# Nanobody substitutions at the surface of an archaeal AsnC/Lrp domain

The target was an archaeal transcription regulator AsnC/Lrp ligand binding domain-containing protein.

Target sequence: MQSGISVFIGAVTDEKIKTANIVASIRPVKGVKTIYELTGTLDLLIFAQSDSLHEINNLVEAVRACGGVKETTTYIVLESTENKQ

Starting nanobody (VHH), numbered sequentially along the chain like the target: QVQLVESGGGLVQAGGSLRLACIASGRTSSTSRMAWFRQAPGKEREFVAAIILSNGNTYYGESVKGRFTISRDNAKNTVYLQMNRLKPEDTAVYFCAAYVPLSYNDLNEKYEIFWGQGTQVTVSS

The two are predicted to dock like this:
């Protein structure tokens, strides 16, 4: 149970800052695993993992600060189900 | 409702140093963080540095980490960017930004972003 906490961070970017530059700024943040560039109402969805909720808060703070994003929403993963295909 | 004025830019030789200042006025007490961005000719605006005003935590872009330092005055209306070991690729207009929260939700944060007019930094080889 303590092996890791997974989160998704949805972000809406600032139009003055190109998405590729925002992605480049977020990539080095400790715990960030995958950055998805999306169509729709969100511009980015960031998958990240950490050992604790405290470290998740630090990770989210870093994404907000480095990314130049207008809005973030953090989704903490409660349960996952893998569909083995 | 927040006005930002940058100063301290100029022409400097590679290896040199400059210190930029961003002076905030207006309703500054609700600002949650301040940041520096830069934009070189023909390129998009990129993140340089940020400081979180509540806890003092700082963040840097990878290309400037170890060379640039963001700090703030104890008066809390001025943020500085100390730029050391400058390189020609640091040539850009540097913009100050202030982030004012529209909501305080731990899981969902929205910001109004105020930008300064920019200050030119030119690093010659």
């Amino acid at each position: 149970m303590q092996s890791g906490i997974s989160v998704f961070i949805g972000a809406v970017t600032d139009e003055k800052i190109k998405t590729a530059n925002i992605v480049a700024s977020i990539r080095p943040v400790k715990g960030v695993k995958t950055i998805y560039e999306l169509t729709g109402t969100l511009d980015l969805l960031i998958f990240a993992q950490s050992d604790s909720l405290h470290e998740i808060n630090n990770l989210v703070e870093a994404v907000r600060a480095c990314g130049g994003v207008k809005e973030t929403t953090t989704y903490i993963v409660l349960e996952s189900t893998e569909n083995k295909q | 409702q927040v006005q930002l004025v940058e100063s301290g830019g100029g022409l400097v030789q590679a290896g040199g140093s400059l210190r930029l200042a961003c002076i905030a006025s207006g309703r500054t007490s609700s600002t949650s963080r301040m940041a520096w961005f830069r934009q070189a000719p023909g390129k998009e605006r990129e993140f340089v540095a940020a400081i979180i005003l509540s806890n003092g935590n700082t963040y840097y872009g990878e290309s400037v980490k170890g060379r640039f330092t963001i700090s703030r005055d104890n008066a809390k209306n001025t943020v500085y960017l100390q730029m050391n070991r400058l390189k020609p690729e640091d040539t850009a207009v540097y913009f100050c930004a202030a982030y004012v929260p529209l909501s305080y939700n731990d899981l969902n944060e929205k910001y109004e972003i105020f930008w300064g007019q920019g200050t030119q930094v030119t690093v010659s080889s």

All structures and outcomes described here came from computation, and none from measurements of binding.

## CDR2, CDR3 and the target's E61 helix

Y59H, in the binder's CDR2, was predicted to bind worse than the starting design, which served as the first template. Y59 had hydrogen-bonded to target E61 while lying against E61, A62, A65 and C66 on a helix. Tyrosine suits such a patch because its ring can cover small nonpolar side chains while its hydroxyl reaches a carboxylate. The variant could not be placed on the target with confidence, so its contacts were unknown, but the shorter, more polar histidine may have been unable to do both jobs.

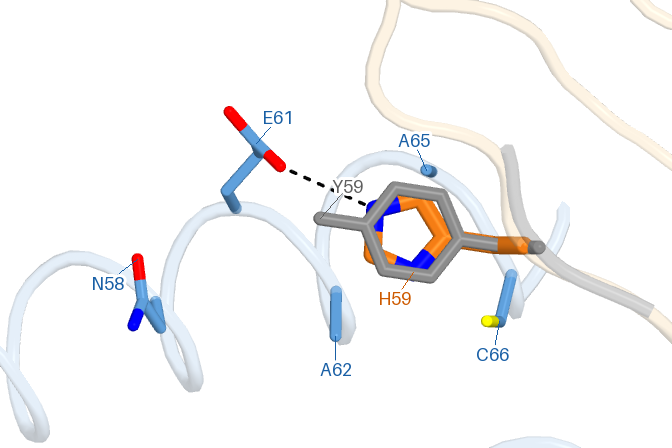
Y59H is shown with target N58, E61, A62, A65 and C66, with the old side chain in gray, the new one in orange and the target's residues in blue. These views use one predicted model apiece and draw its polar contacts as dashes; the description keeps to bonds found in a majority of the models.

With N55F/L107E/I113L, computed binding went down sharply. In the template, N55 of CDR2 hydrogen-bonded to target E61. In CDR3, L107 rested on target T74 and paired with it backbone to backbone, while I113 sat against target D14 and K70. The substitutions removed a polar amide, put a charge in place of a hydrophobic side chain and moved a branch point. No reliable model of the complex emerged, and the loss could not be assigned to any one of them.

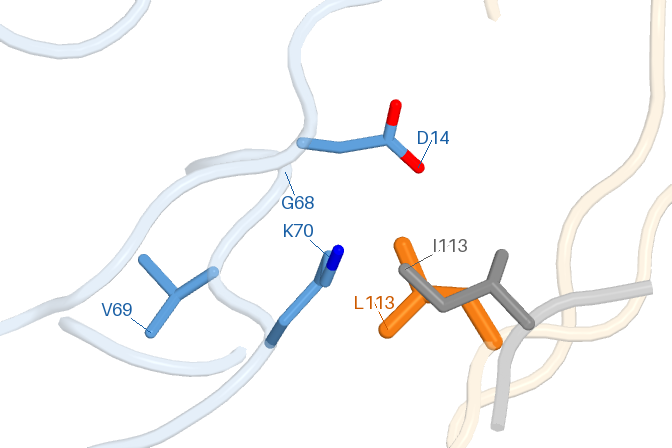
I113L is shown with target D14, G68, V69 and K70.

Y59F/D106W/E109D was also strongly disfavored by the calculation. Phenylalanine kept the ring at binder position 59 but lacked the hydroxyl for target E61. In CDR3, the backbone of D106 had hydrogen-bonded to target R64, and E109 had formed a salt bridge with the same arginine, along with a backbone bond to target T72. Tryptophan added considerable bulk, and aspartate kept the charge of E109 on a shorter arm. Any of these could have mattered, and the binding geometry was too uncertain to tell them apart.

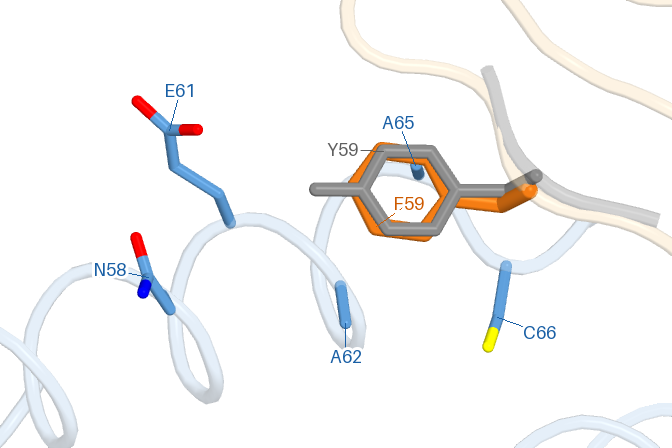
Y59F is shown with target N58, E61, A62, A65 and C66.

## The sites around target K70 and E61

Y111Q, in CDR3, was predicted to be harmless but no real help, so the template stayed as it was. Y111 had leaned on target K70 and formed a backbone-to-backbone hydrogen bond with it. Glutamine kept both interactions and added a hydrogen bond to the backbone of target V69. Elsewhere, binder R33 lost its bond to the backbone of target R64, and binder L107 no longer rested on target T74. The gain and losses may have cancelled. Main-chain bonds are available to most amino acids, which could explain why the ring was dispensable here.

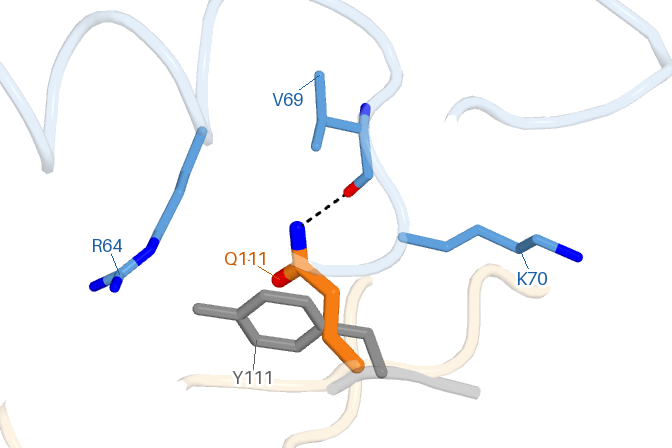
Y111Q is shown with target R64, V69 and K70.

Y59R lowered computed binding by a large margin, and its position on the target was unresolved. Arginine might seem a natural partner for target E61, but Y59 had also covered target A62, A65 and C66. A flexible, charged side chain was probably a poor substitute on that largely nonpolar surface. Together with the histidine result, this suggested that being able to donate a hydrogen bond was not enough at position 59.

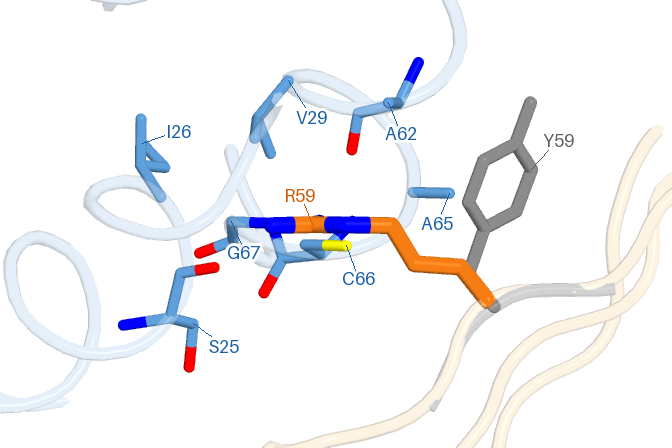
Y59R, laid onto the template's pose, is shown with target residues including S25, A62, A65 and C66.

The calculation disfavored N55T. Binder N55 had joined N57 and Y59 in hydrogen-bonding to target E61, surrounding its carboxylate with neutral donors. Threonine can also donate, but its hydroxyl lies closer to the main chain, and its branched shape restricts loop conformation. Either difference might have disturbed the arrangement, although there was no trustworthy bound structure in which to check.

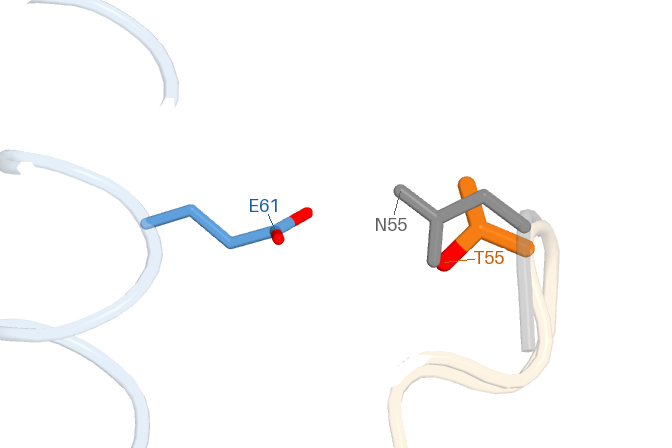
N55T is shown with target E61.

I113R was predicted to bind far worse than the template. The isoleucine had fitted against target D14 and K70, whose side chains offer carbon atoms for packing as well as charged ends. Arginine could in principle attract D14, but it would also bring a positive charge near K70 and give up a compact hydrophobic shape. These explanations remained tentative because the variant settled into no dependable binding mode.

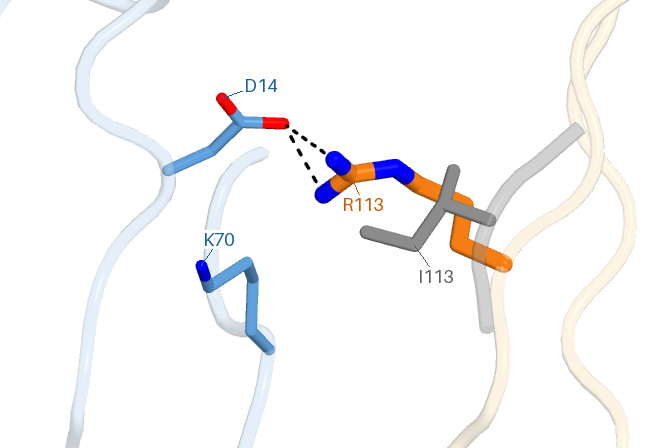
I113R is shown with target D14 and K70.

## CDR3 along the target strand, and CDR2 beside the helix

I52V/L107F/N108S raised computed binding substantially and became the new template. In CDR2, V52 touched target E61 just as I52 had. In CDR3, F107 retained the backbone pairing with target T74 but lost the packing that leucine had made there. S108, like the asparagine before it, both hydrogen-bonded to target T73 and lay against it.

These contacts did not explain the gain. Smaller side chains at 52 and 108 may have made the same interactions with less crowding, or phenylalanine may have helped shape the loop. The credit belonged to the three substitutions as a set.

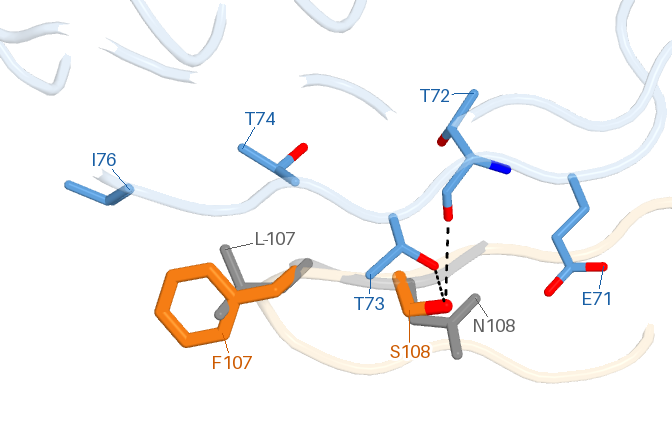
L107F/N108S is shown with target E71, T72, T73, T74 and I76.

Made on this new template, N55S/N57Q/S108A was predicted to be very harmful. Binder N55 and N57 had both hydrogen-bonded to target E61, and the variant shortened the first and lengthened the second. Alanine at 108 removed the hydroxyl that had served target T73. Since hydrogen bonds depend closely on distance and angle, both sites may have suffered, but the modelled complex was too doubtful to show which.

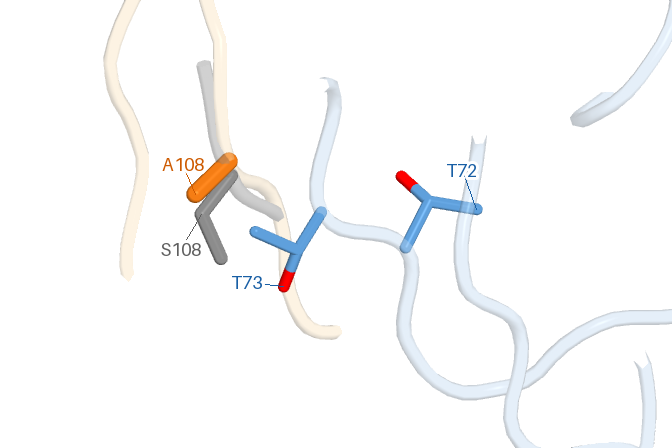
S108A is shown with target T72 and T73.

## CDR3 upstream of the strand pairing

Computed binding fell steeply with Y99L. In the template, binder Y99 lay against G68 in a target loop. Glycine has no side chain, so it exposes a stretch of backbone that a flat ring can cover closely. The shorter, branched leucine may have fitted that surface badly or given CDR3 less support. Its own contacts could not be established.

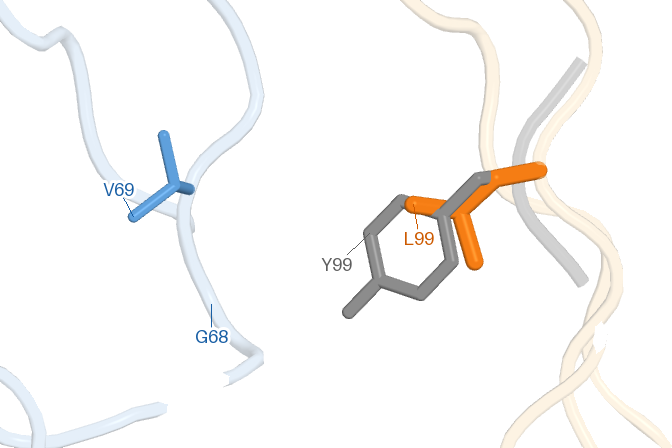
Y99L is shown with target G68 and V69.

D106G was favored by the calculation and was carried forward into the template. Although the backbone of binder D106 had bonded to target R64 in the starting design, the residue no longer made a persistent target contact by this stage, and neither did glycine. The benefit was therefore presumably indirect. Glycine permits backbone angles that other residues resist, which may have eased the turn into the segment that paired with the target strand. Removing a negative charge could also have contributed.

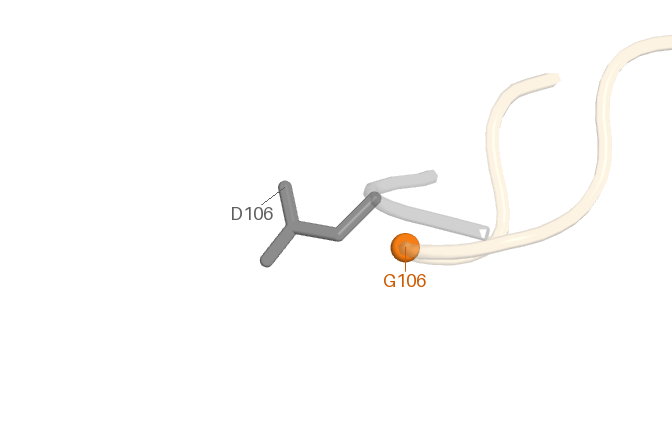
D106G is shown with no target residue close enough to be drawn.

P101L, made with G106 in place, was predicted to bind much worse. Neither proline nor leucine at this CDR3 position touched the target consistently, and the only reported change was a new contact between binder A50 and target A65. That offered no explanation for the loss. Proline restricts the backbone, so it may have helped hold the long loop in a shape suited to the target.

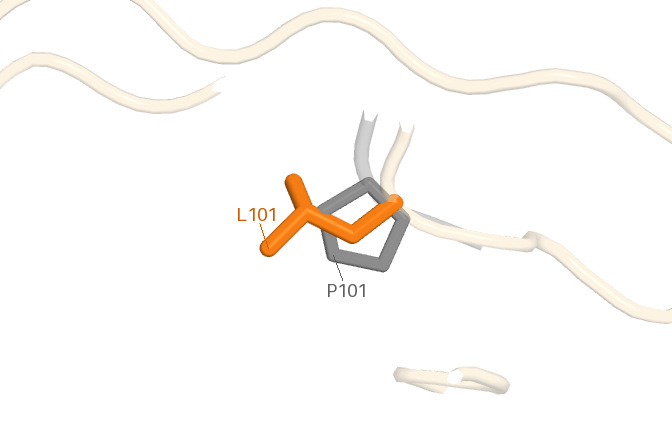
P101L is shown with no target residue close enough to be drawn.

## Target R64 and the neighboring strand

E109Y sent computed binding down a long way. Tyrosine preserved the packing against target R64 and the backbone bond to target T72, but it could not replace glutamate's salt bridge with R64. Binder R33 now had its positive charge close to that of target R64, and binder Y99 lost contact with target G68. The glutamate had probably served both to pair with the target's arginine and to make a second arginine tolerable nearby.

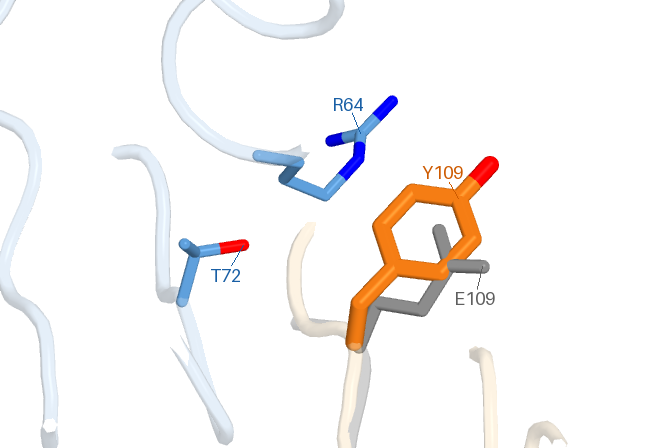
E109Y is shown with target R64 and T72.

R33Y, in CDR1, was heavily disfavored by the calculation. The arginine had lain across target R64 and A65 and donated a hydrogen bond to the backbone of R64. Tyrosine kept the packing but lost the bond, and a new contact between binder A50 and target A65 did not compensate. Although the substitution removed a positive charge near target R64, arginine's ability to reach the backbone carbonyl apparently mattered more.

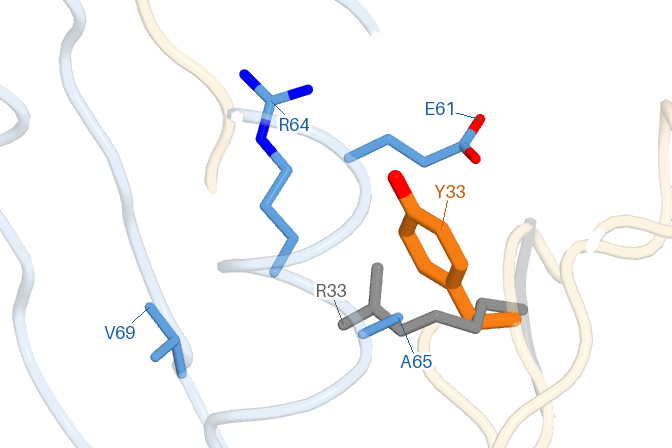
R33Y is shown with target E61, R64, A65 and V69.

For R33S/G106P/F107L, the prediction was again far worse binding. Serine at binder position 33 made none of arginine's contacts with target R64 and A65. P106 only grazed target R64, while L107 kept the backbone bond to target T74. Binder A50 gained contact with target A65, but framework F47 lost it, and framework W115 lost a hydrogen bond to target D14. Losing R33 was a plausible cause given the R33Y result, though a stiffer backbone at 106 or the return to leucine at 107 could also have hurt.

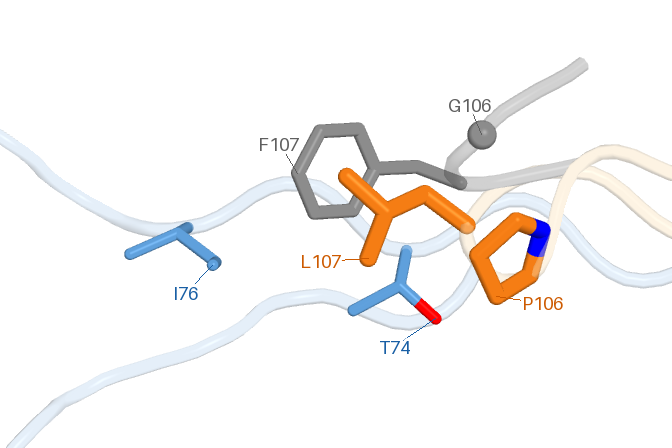
G106P/F107L is shown with target T74 and I76.

S108R was predicted to be highly harmful. Binder S108 had nestled against target T73 and hydrogen-bonded to it. Arginine gave up both interactions and formed a salt bridge with target E71 instead. An exposed ion pair competes with water and can contribute little, so it may have been a poor trade for the close fit that both serine and asparagine had achieved at T73.

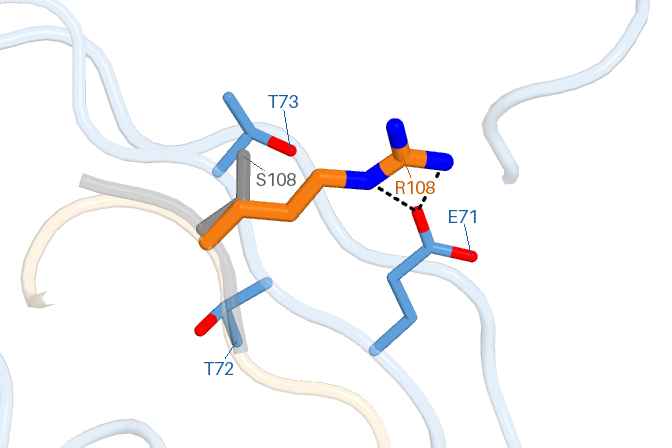
S108R is shown with target E71, T72 and T73.

## The whole interface

The best design overall carried I52V/D106G/L107F/N108S. It was predicted to bind far better than the starting nanobody, and its interface was modelled with confidence.

Final sequence: QVQLVESGGGLVQAGGSLRLACIASGRTSSTSRMAWFRQAPGKEREFVAAIVLSNGNTYYGESVKGRFTISRDNAKNTVYLQMNRLKPEDTAVYFCAAYVPLSYNGFSEKYEIFWGQGTQVTVSS

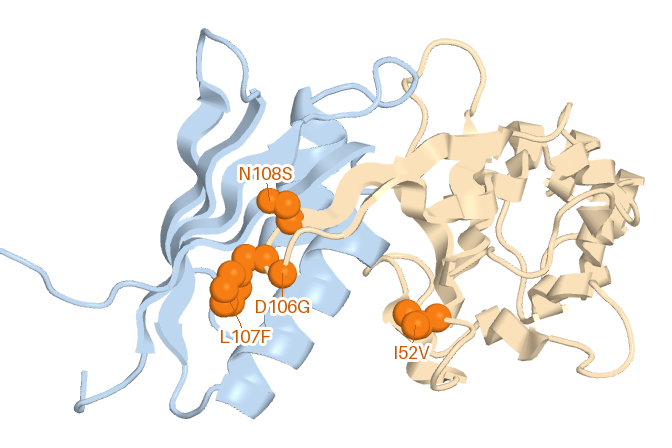
The final complex is shown with the target in pale blue, the binder in pale orange and the side chains that differ from the start as orange spheres.

On the target's helix, the predictions favored neutral hydrogen-bond donors around E61, supplied by binder N55, N57 and Y59, with the tyrosine ring also covering target A62, A65 and C66. At target R64 they favored an acidic partner, binder E109, and a long donor able to reach the backbone, binder R33.

Along the target's K70–T74 strand, the favored binder paired through the main chain at positions 107, 109 and 111 and offered target T73 a small polar side chain at 108. Position 111 accepted tyrosine or glutamine, while V52, F107 and S108 were supported as a group. The calculation also preferred an aromatic ring at 99 against target G68, a compact hydrophobic residue at 113, proline at 101 and glycine at 106. Framework F37, E44, R45, F47, E62 and W115 added modelled contacts but were never varied.

The predictions argued against placing arginine at 59, 108 or 113 despite the acidic target residues nearby, against exchanging the polar interactions of R33 or E109 for aromatic packing, and against treating a loop residue as expendable simply because it did not touch the target.